Design review of a minibinder against ribosomal protein bS16

A methionine sits where a strand gives way to a helix on the target, with a glutamate beside it and a leucine and an isoleucine from the end of the chain nearby. The target is small ribosomal subunit protein bS16 from unclassified Elusimicrobiota, and the binder is a three-helix protein of 94 residues. All structures and binding outcomes here are computed estimates, and none has been measured.

Target sequence: MAVAIKLKRIGKTLKPVYRVVVIHSKKRCQGAPIEELGHYNPSNKKDIFLNMERINHWIKIGAIVSDTVKGLIKKQTEVLKSI

Starting binder: SPAMEARAQAIAQLASNLVWLAEQLLEELKAAKKNGDKKKARKVAKEIRKTIRKIRRLIRILKAMPGKSPKMQRQIKKLERKLKRAIRIFKALQ

This is the structural model for those sequences.
Amino acid sequence: MAVAIKLKRIGKTLKPVYRVVVIHSKKRCQGAPIEELGHYNPSNKKDIFLNMERINHWIKIGAIVSDTVKGLIKKQTEVLKSI
Amino acid sequence: SPAMEARAQAIAQLASNLVWLAEQLLEELKAAKKNGDKKKARKVAKEIRKTIRKIRRLIRILKAMPGKSPKMQRQIKKLERKLKRAIRIFKALQ
């Protein structure tokens, strides 16, 4: 069964906030996420909170990473270098 | 206290992400050396040294915090082991 790391939208329509989650990639009914891996608030570009150890664990197991999450990982890498 | 534990967990998460960054940078350094790209190797090595210093500072802060749970103490030891491994690998690549 394939799993994917994706963004899950939460919060208000005008100011959406996202959770980064791992879920089963073929579940159309969108069951509960297997694990929450972080949060992203696009209203504040530095508001990226990813658990990279857990994300890396799932990637090593074969999880499919959405293009949006790949972009967030790049952004967090730049933030980590700047602190 | 719950507030102190939450602060420790946030610092530990930041340190864990910096360890992840150091590991990625070590792979980049290996690749740059294999490809003979001396300028990239120097740039990446500088970033590794900066990252290691940040990790060491955060671990020192964590170790100085009072009232750490056993889970937090295990997390700190794991961070220390990963940092020591990263330093060992970095020295071997120099």

Target residues are labelled as such throughout, and all others belong to the binder. On the binder's first helix, Gln13 rests on target Asn51, Asn17 hydrogen-bonds to the backbone of target Leu50 and Met52, and Trp20 spans target Met52, Asn56, Ile73 and Leu80. Leu14, Leu18 and Leu21 cover the end of the target chain, whose backbone accepts hydrogen bonds from Lys54 on the second helix. From the third, Lys78 and Lys82 form salt bridges with target Glu53. Each trial is built on, and compared with, the best design so far, called the template.

In trial 1, the Gln13→Thr, Trp20→Val, Leu25→Trp and Lys78→Asp variant probably binds much less strongly. No reliable pose emerges. Valine is far smaller than the ring that covered target Met52, and aspartate could repel target Glu53, but the effects cannot be separated.

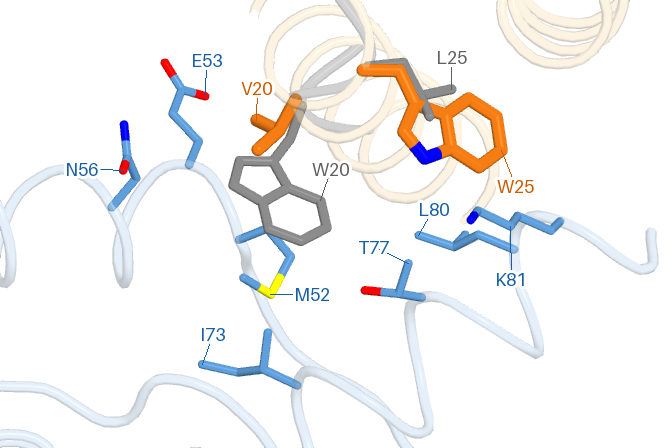
Trp20→Val and Leu25→Trp are laid onto the template's pose near target Met52, Leu80 and Lys81, with old side chains gray, new ones orange and target residues blue. The close-ups each come from a single predicted structure, whose polar contacts are dashed; the discussion ignores those that don't recur across predictions.

With Gln9→Arg, Ser16→Gly, Trp20→Tyr and Lys77→Arg in trial 2, interaction is predicted to be strongly disfavoured. Of the old residues only Trp20 makes substantial contact. Its loss, or glycine's tendency to loosen helices, may explain why the variant cannot be placed confidently.

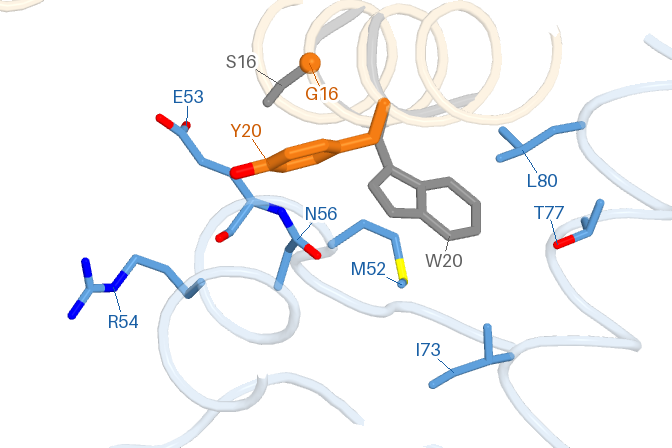
Trp20→Tyr and Ser16→Gly are overlaid on the template's pose beside target Met52, Glu53 and Asn56.

Trial 3's Leu14→Tyr, Trp20→Met, Leu25→His and Lys54→Tyr leave the modelled hold far looser. The pose is uncertain. Besides giving up the tryptophan, the variant lacks the amine that bonded to the backbone of target Leu80, Lys81 and Ile83.

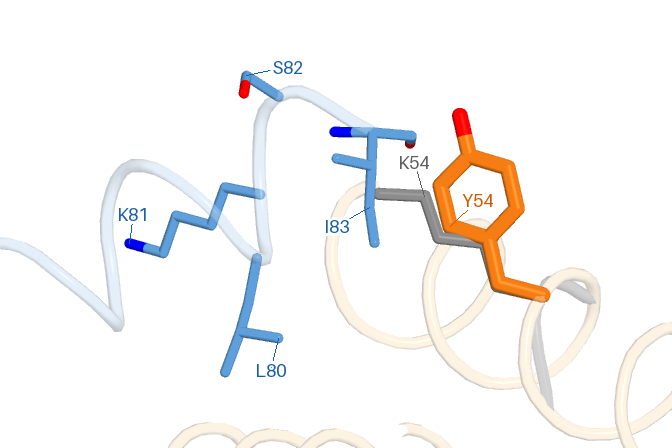
Lys54→Tyr is set on the template's pose near target Leu80, Lys81 and Ile83.

For Gln13→Val, Trp20→Met, Leu21→Asn and Glu47→Trp in trial 4, the model expects binding to fall sharply. The new contacts are unresolved, though polar asparagine seems a poor substitute for a leucine lying against target Leu80 and Lys81.

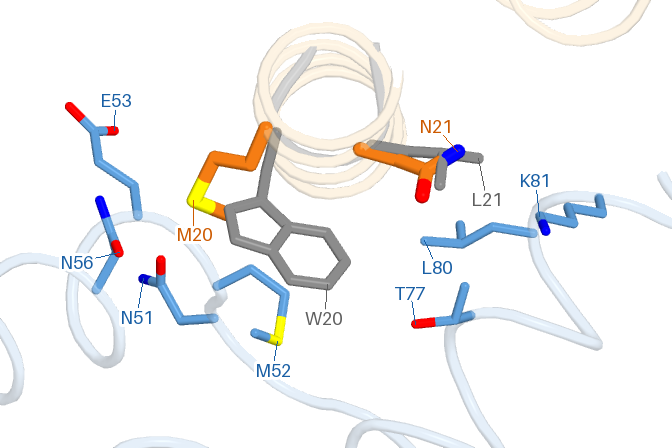
Trp20→Met and Leu21→Asn appear on the template's pose with target Met52, Leu80 and Lys81.

In trial 5, the Leu18→Phe variant probably binds much less strongly. Leucine rests on target Leu80, whereas phenylalanine yields no dependable pose. The larger, stiffer ring may be hard to accommodate among this template's other side chains.

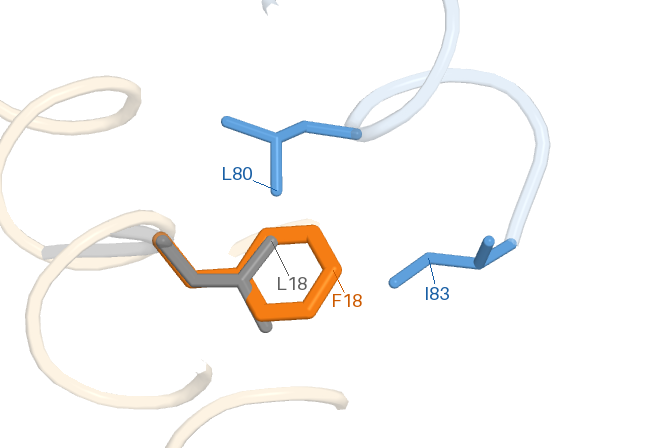
Leu18→Phe is laid onto the template's pose beside target Leu80 and Ile83.

Under Ala10→Pro in trial 6, interaction is predicted to be favoured. Neither residue touches the target steadily, so direct contact does not explain the gain. Proline may adjust the first helix by restricting its backbone. The replacement is carried forward, and in the new template Gln13 also reaches target Phe49 while Ser16 hydrogen-bonds to target Glu53.

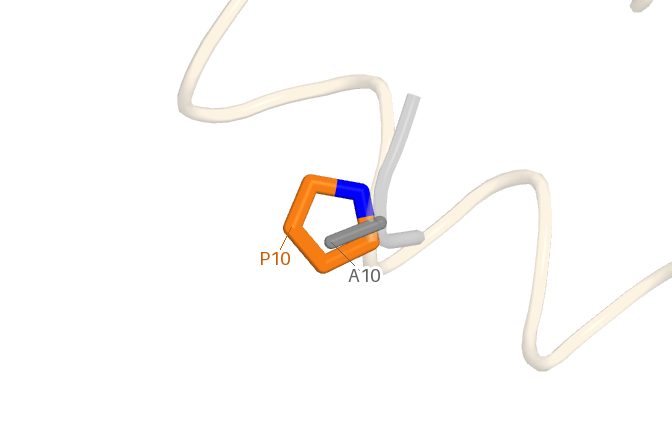
Ala10→Pro is shown with no target residue near enough to draw.

Trial 7's Gln13→Ile, Ser16→Gly, Trp20→Val and Val44→Thr make the computed hold far looser, with no trustworthy pose. Glycine cannot supply serine's bond to target Glu53, and valine offers target Met52 less surface than tryptophan. Val44, on the second helix, has no steady contact to lose.

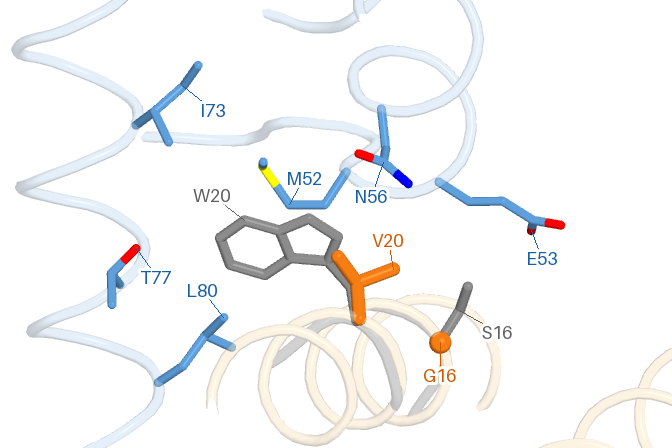
Trp20→Val and Ser16→Gly are overlaid on the template's pose near target Met52, Glu53 and Leu80.

For Gln13→Met, Asn17→Glu, Trp20→Tyr and Leu21→Phe in trial 8, binding is expected to fall steeply. The complex is unresolved. One plausible cost lies at the backbone of target Leu50 and Met52, where asparagine can both donate and accept hydrogen bonds but charged glutamate can only accept.

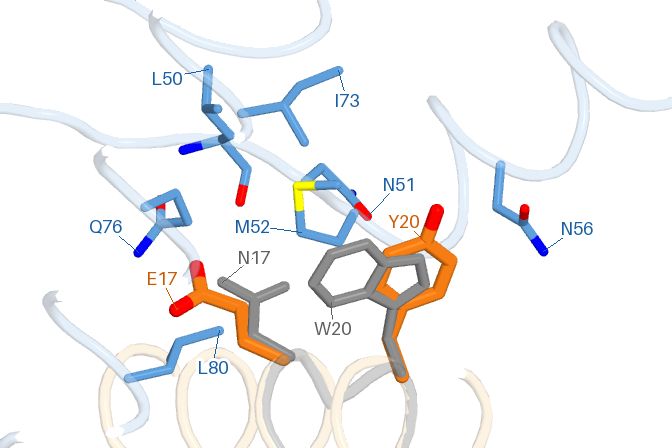
Asn17→Glu and Trp20→Tyr are set on the template's pose by target Leu50, Met52 and Asn56.

In trial 9, the Gln13→His, Gln24→His, Lys54→Gln and Lys82→Asn variant probably binds far less strongly. It changes the residue against target Phe49 and Asn51 and removes lysines that engage target Ile83 and Glu53. Without a reliable pose, the cause stays open.

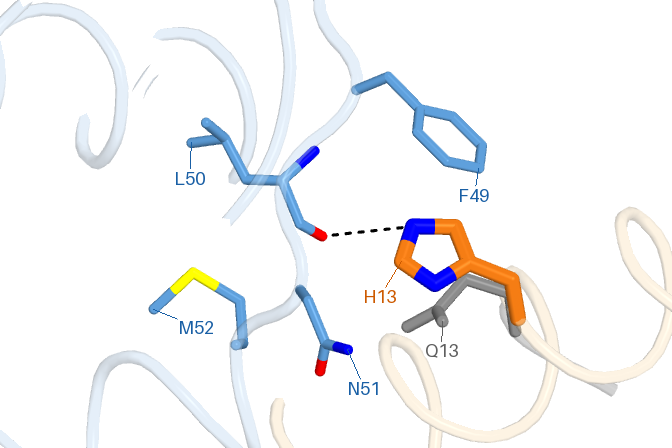
Gln13→His is shown with target Phe49, Leu50, Asn51 and Met52.

With Leu14→Tyr, Leu18→Trp, Leu21→Ile and Lys82→Arg in trial 10, interaction is predicted to be heavily disfavoured. The leucines lie against target Leu80, Lys81 and Ile83, and bulky rings may crowd that patch, although no clear pose confirms this.

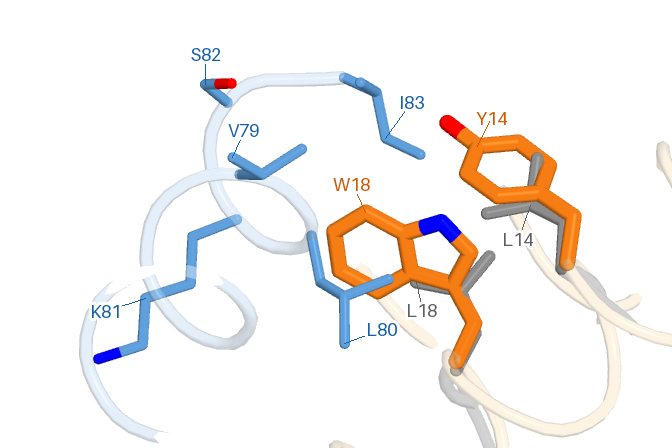
Leu14→Tyr and Leu18→Trp appear on the template's pose with target Leu80, Lys81 and Ile83.

Trial 11's Gln13→Ile, Leu18→Phe, Trp20→Val and Glu47→Leu leave the modelled hold far tighter, and all four enter the template. Ile13 keeps glutamine's contacts with target Phe49 and Asn51, now through a nonpolar surface. Phe18 extends from target Leu80 to Ile83, while Val20 retains only target Met52. Leu47, like the glutamate, just grazes target Lys81. Leu14 loses its packing against target Ile83, and target Leu80 loses Asn17's packing and Lys54's hydrogen bond.

Phe18 fared badly alone in trial 5, so the smaller residue at 20, or Pro10, may let its ring settle. Ile13 and Val20 fared badly in trial 7, which lacked Ser16 and Phe18. The gain therefore seems to depend on the combination.

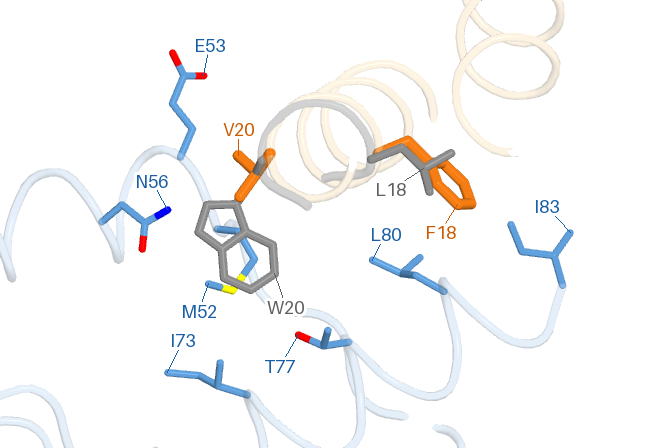
Trp20→Val and Leu18→Phe are shown with target Met52, Leu80 and Ile83.

For Val20→Glu in trial 12, the model expects binding to fall sharply. Glutamate still touches target Met52 and adds a hydrogen bond to target Asn56, but it also lies against target Glu53. Ser16 loses its bond to that residue, and Ile13 leaves target Asn51. The neighbouring negative charges probably cost more than the new bond returns.

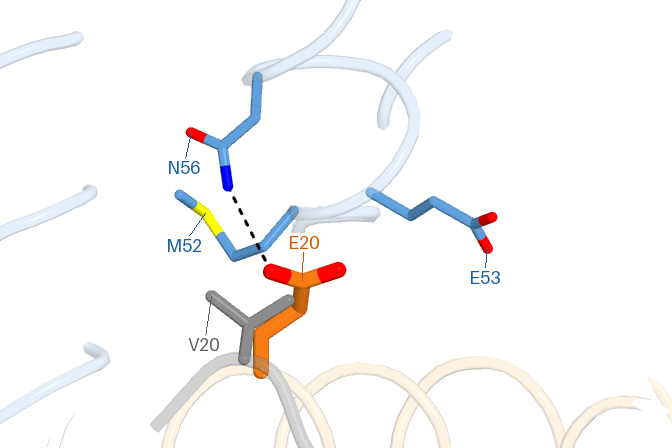
Val20→Glu is shown beside target Met52, Glu53 and Asn56.

In trial 13, the Leu14→Gln, Asn17→Gln, Phe18→Leu and Gln24→Asp variant probably binds much less strongly. Its placement is uncertain. Glutamine may be too long to reproduce Asn17's backbone bonds, and leucine gives up the ring spanning target Leu80 and Ile83.

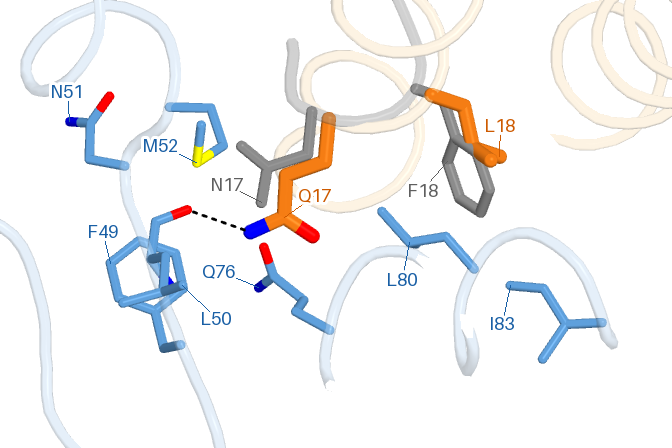
Asn17→Gln and Phe18→Leu appear with target Leu50, Met52, Leu80 and Ile83.

Under Pro10→Ala, Ile13→Met, Ser16→Gly and Val20→Tyr in trial 14, interaction is predicted to be strongly disfavoured. Met13 adds contact with target Leu50, and Tyr20, despite its size, covers only target Met52. Gly16 forfeits the bond to target Glu53, which may contribute along with the loss of proline.

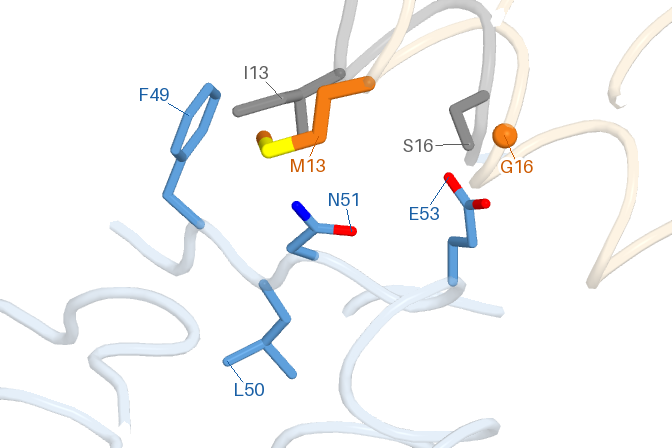
Ile13→Met and Ser16→Gly are shown with target Phe49, Leu50, Asn51 and Glu53.

Trial 15's Lys82→Leu leaves the computed hold about as it was, and the template stands. The salt bridge to target Glu53 disappears with nothing in its place, suggesting that it is dispensable while Lys78 remains.

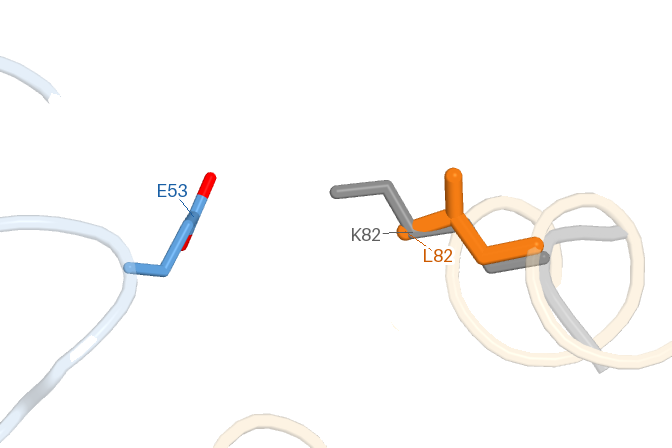
Lys82→Leu is shown near target Glu53.

For Ile13→Tyr, Leu14→Met, Phe18→His and Gln24→Leu in trial 16, binding is expected to fall steeply. Tyr13 keeps target Phe49 but loses target Asn51, and the more polar His18 keeps target Leu80 but loses target Ile83. Ser16's hydrogen bond also goes. Val20 now touches target Glu53 and Lys54 regains the backbone of target Leu80, apparently too little to compensate.

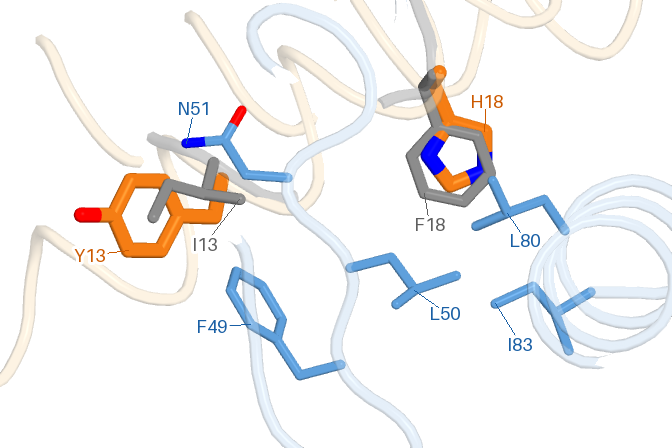
Ile13→Tyr and Phe18→His appear with target Phe49, Asn51, Leu80 and Ile83.

In trial 17, the Lys78→Ser variant probably binds about as strongly, and it is not kept. Serine loses the salt bridge to target Glu53. Exposed charge pairs often add little because water competes for them, and Lys82 is still present.

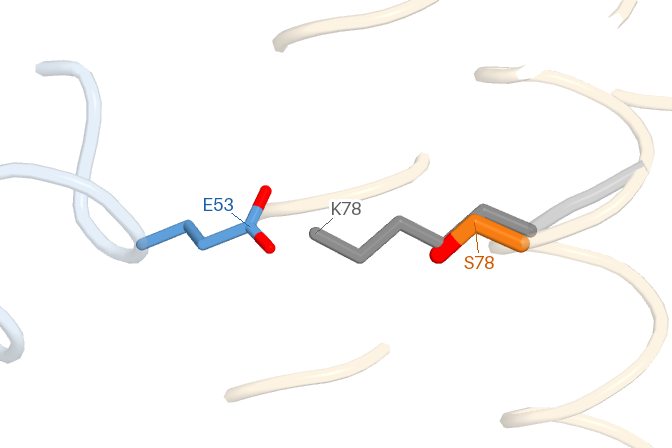
Lys78→Ser is shown near target Glu53.

With Lys77→Arg in trial 18, interaction is predicted to be essentially unaffected, and the template is unchanged. This third-helix position keeps its charge and makes no steady target contact with either residue.

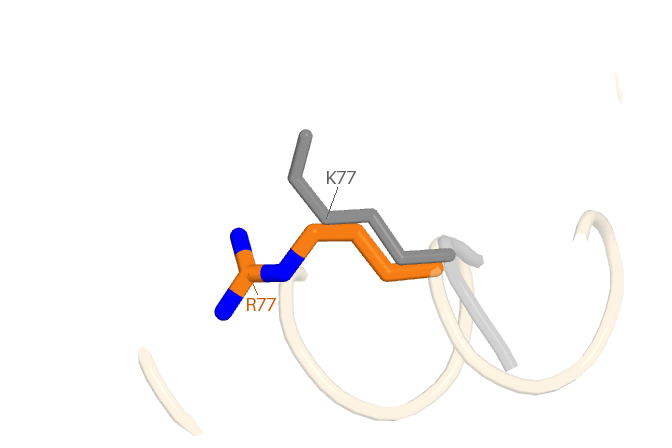
Lys77→Arg is shown with no target residue within drawing range.

Trial 19's Ile13→Leu, Val20→Glu, Leu25→Phe and Leu47→Ile leave the modelled hold far looser. Leu13 preserves isoleucine's contacts, and Ile47 makes no steady one. Phe25 settles on target Lys81, and Asn17 and Lys54 regain target Leu80, but Leu21 loses both of those residues. Glu20 again bonds to target Asn56 while close to target Glu53, and Ser16's bond is lost. As in trial 12, repulsion is a likely contributor.

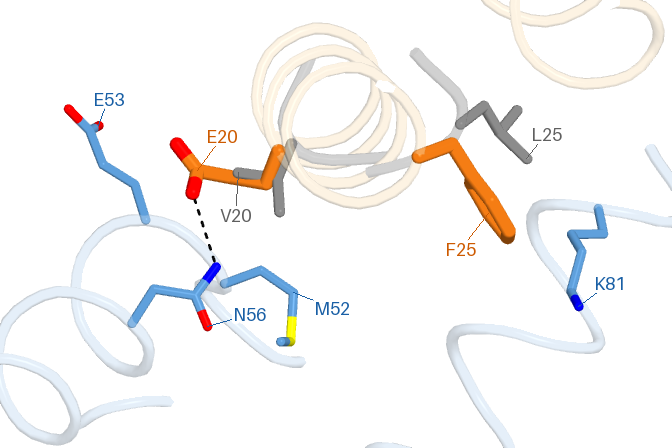
Val20→Glu and Leu25→Phe are shown with target Met52, Glu53, Asn56 and Lys81.

The best design overall comes from trial 11 and carries Ala10→Pro, Gln13→Ile, Leu18→Phe, Trp20→Val and Glu47→Leu. Its interface is modelled with confidence, and its predicted binding is far better than the start's.

Final binder: SPAMEARAQPIAILASNFVVLAEQLLEELKAAKKNGDKKKARKVAKLIRKTIRKIRRLIRILKAMPGKSPKMQRQIKKLERKLKRAIRIFKALQ

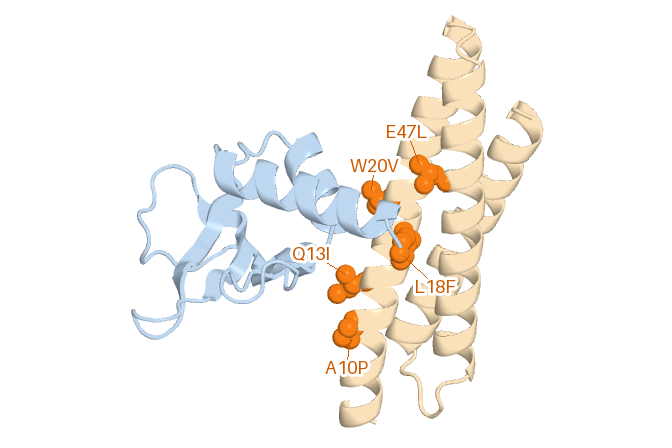
The whole final complex shows the target in pale blue and the binder in pale orange, with side chains that differ from the start as orange spheres.

The predictions favour an interface carried by the binder's first helix, with nonpolar side chains whose sizes suit one another: isoleucine at 13 on target Phe49 and Asn51, phenylalanine at 18 across target Leu80 and Ile83, compact valine at 20 on target Met52, and leucine at 21 on target Leu80 and Lys81. The evidence supports these as a set, whereas proline at 10 helps on its own.

They also favour short polar side chains amid that packing, with Asn17 bonding to the backbone of target Leu50 and Met52, and Ser16 to target Glu53. Every variant replacing either fares far worse, though always alongside other replacements. The same holds for Lys54, which rests on target Ile83. Lys78 and Lys82 each appear expendable singly, but losing both is untested. The clearest things to avoid are a negative charge at 20 and a phenylalanine at 18 without accompanying changes. Less certainly, the predictions disfavour glycine at 16 and polar residues at 18 or 21.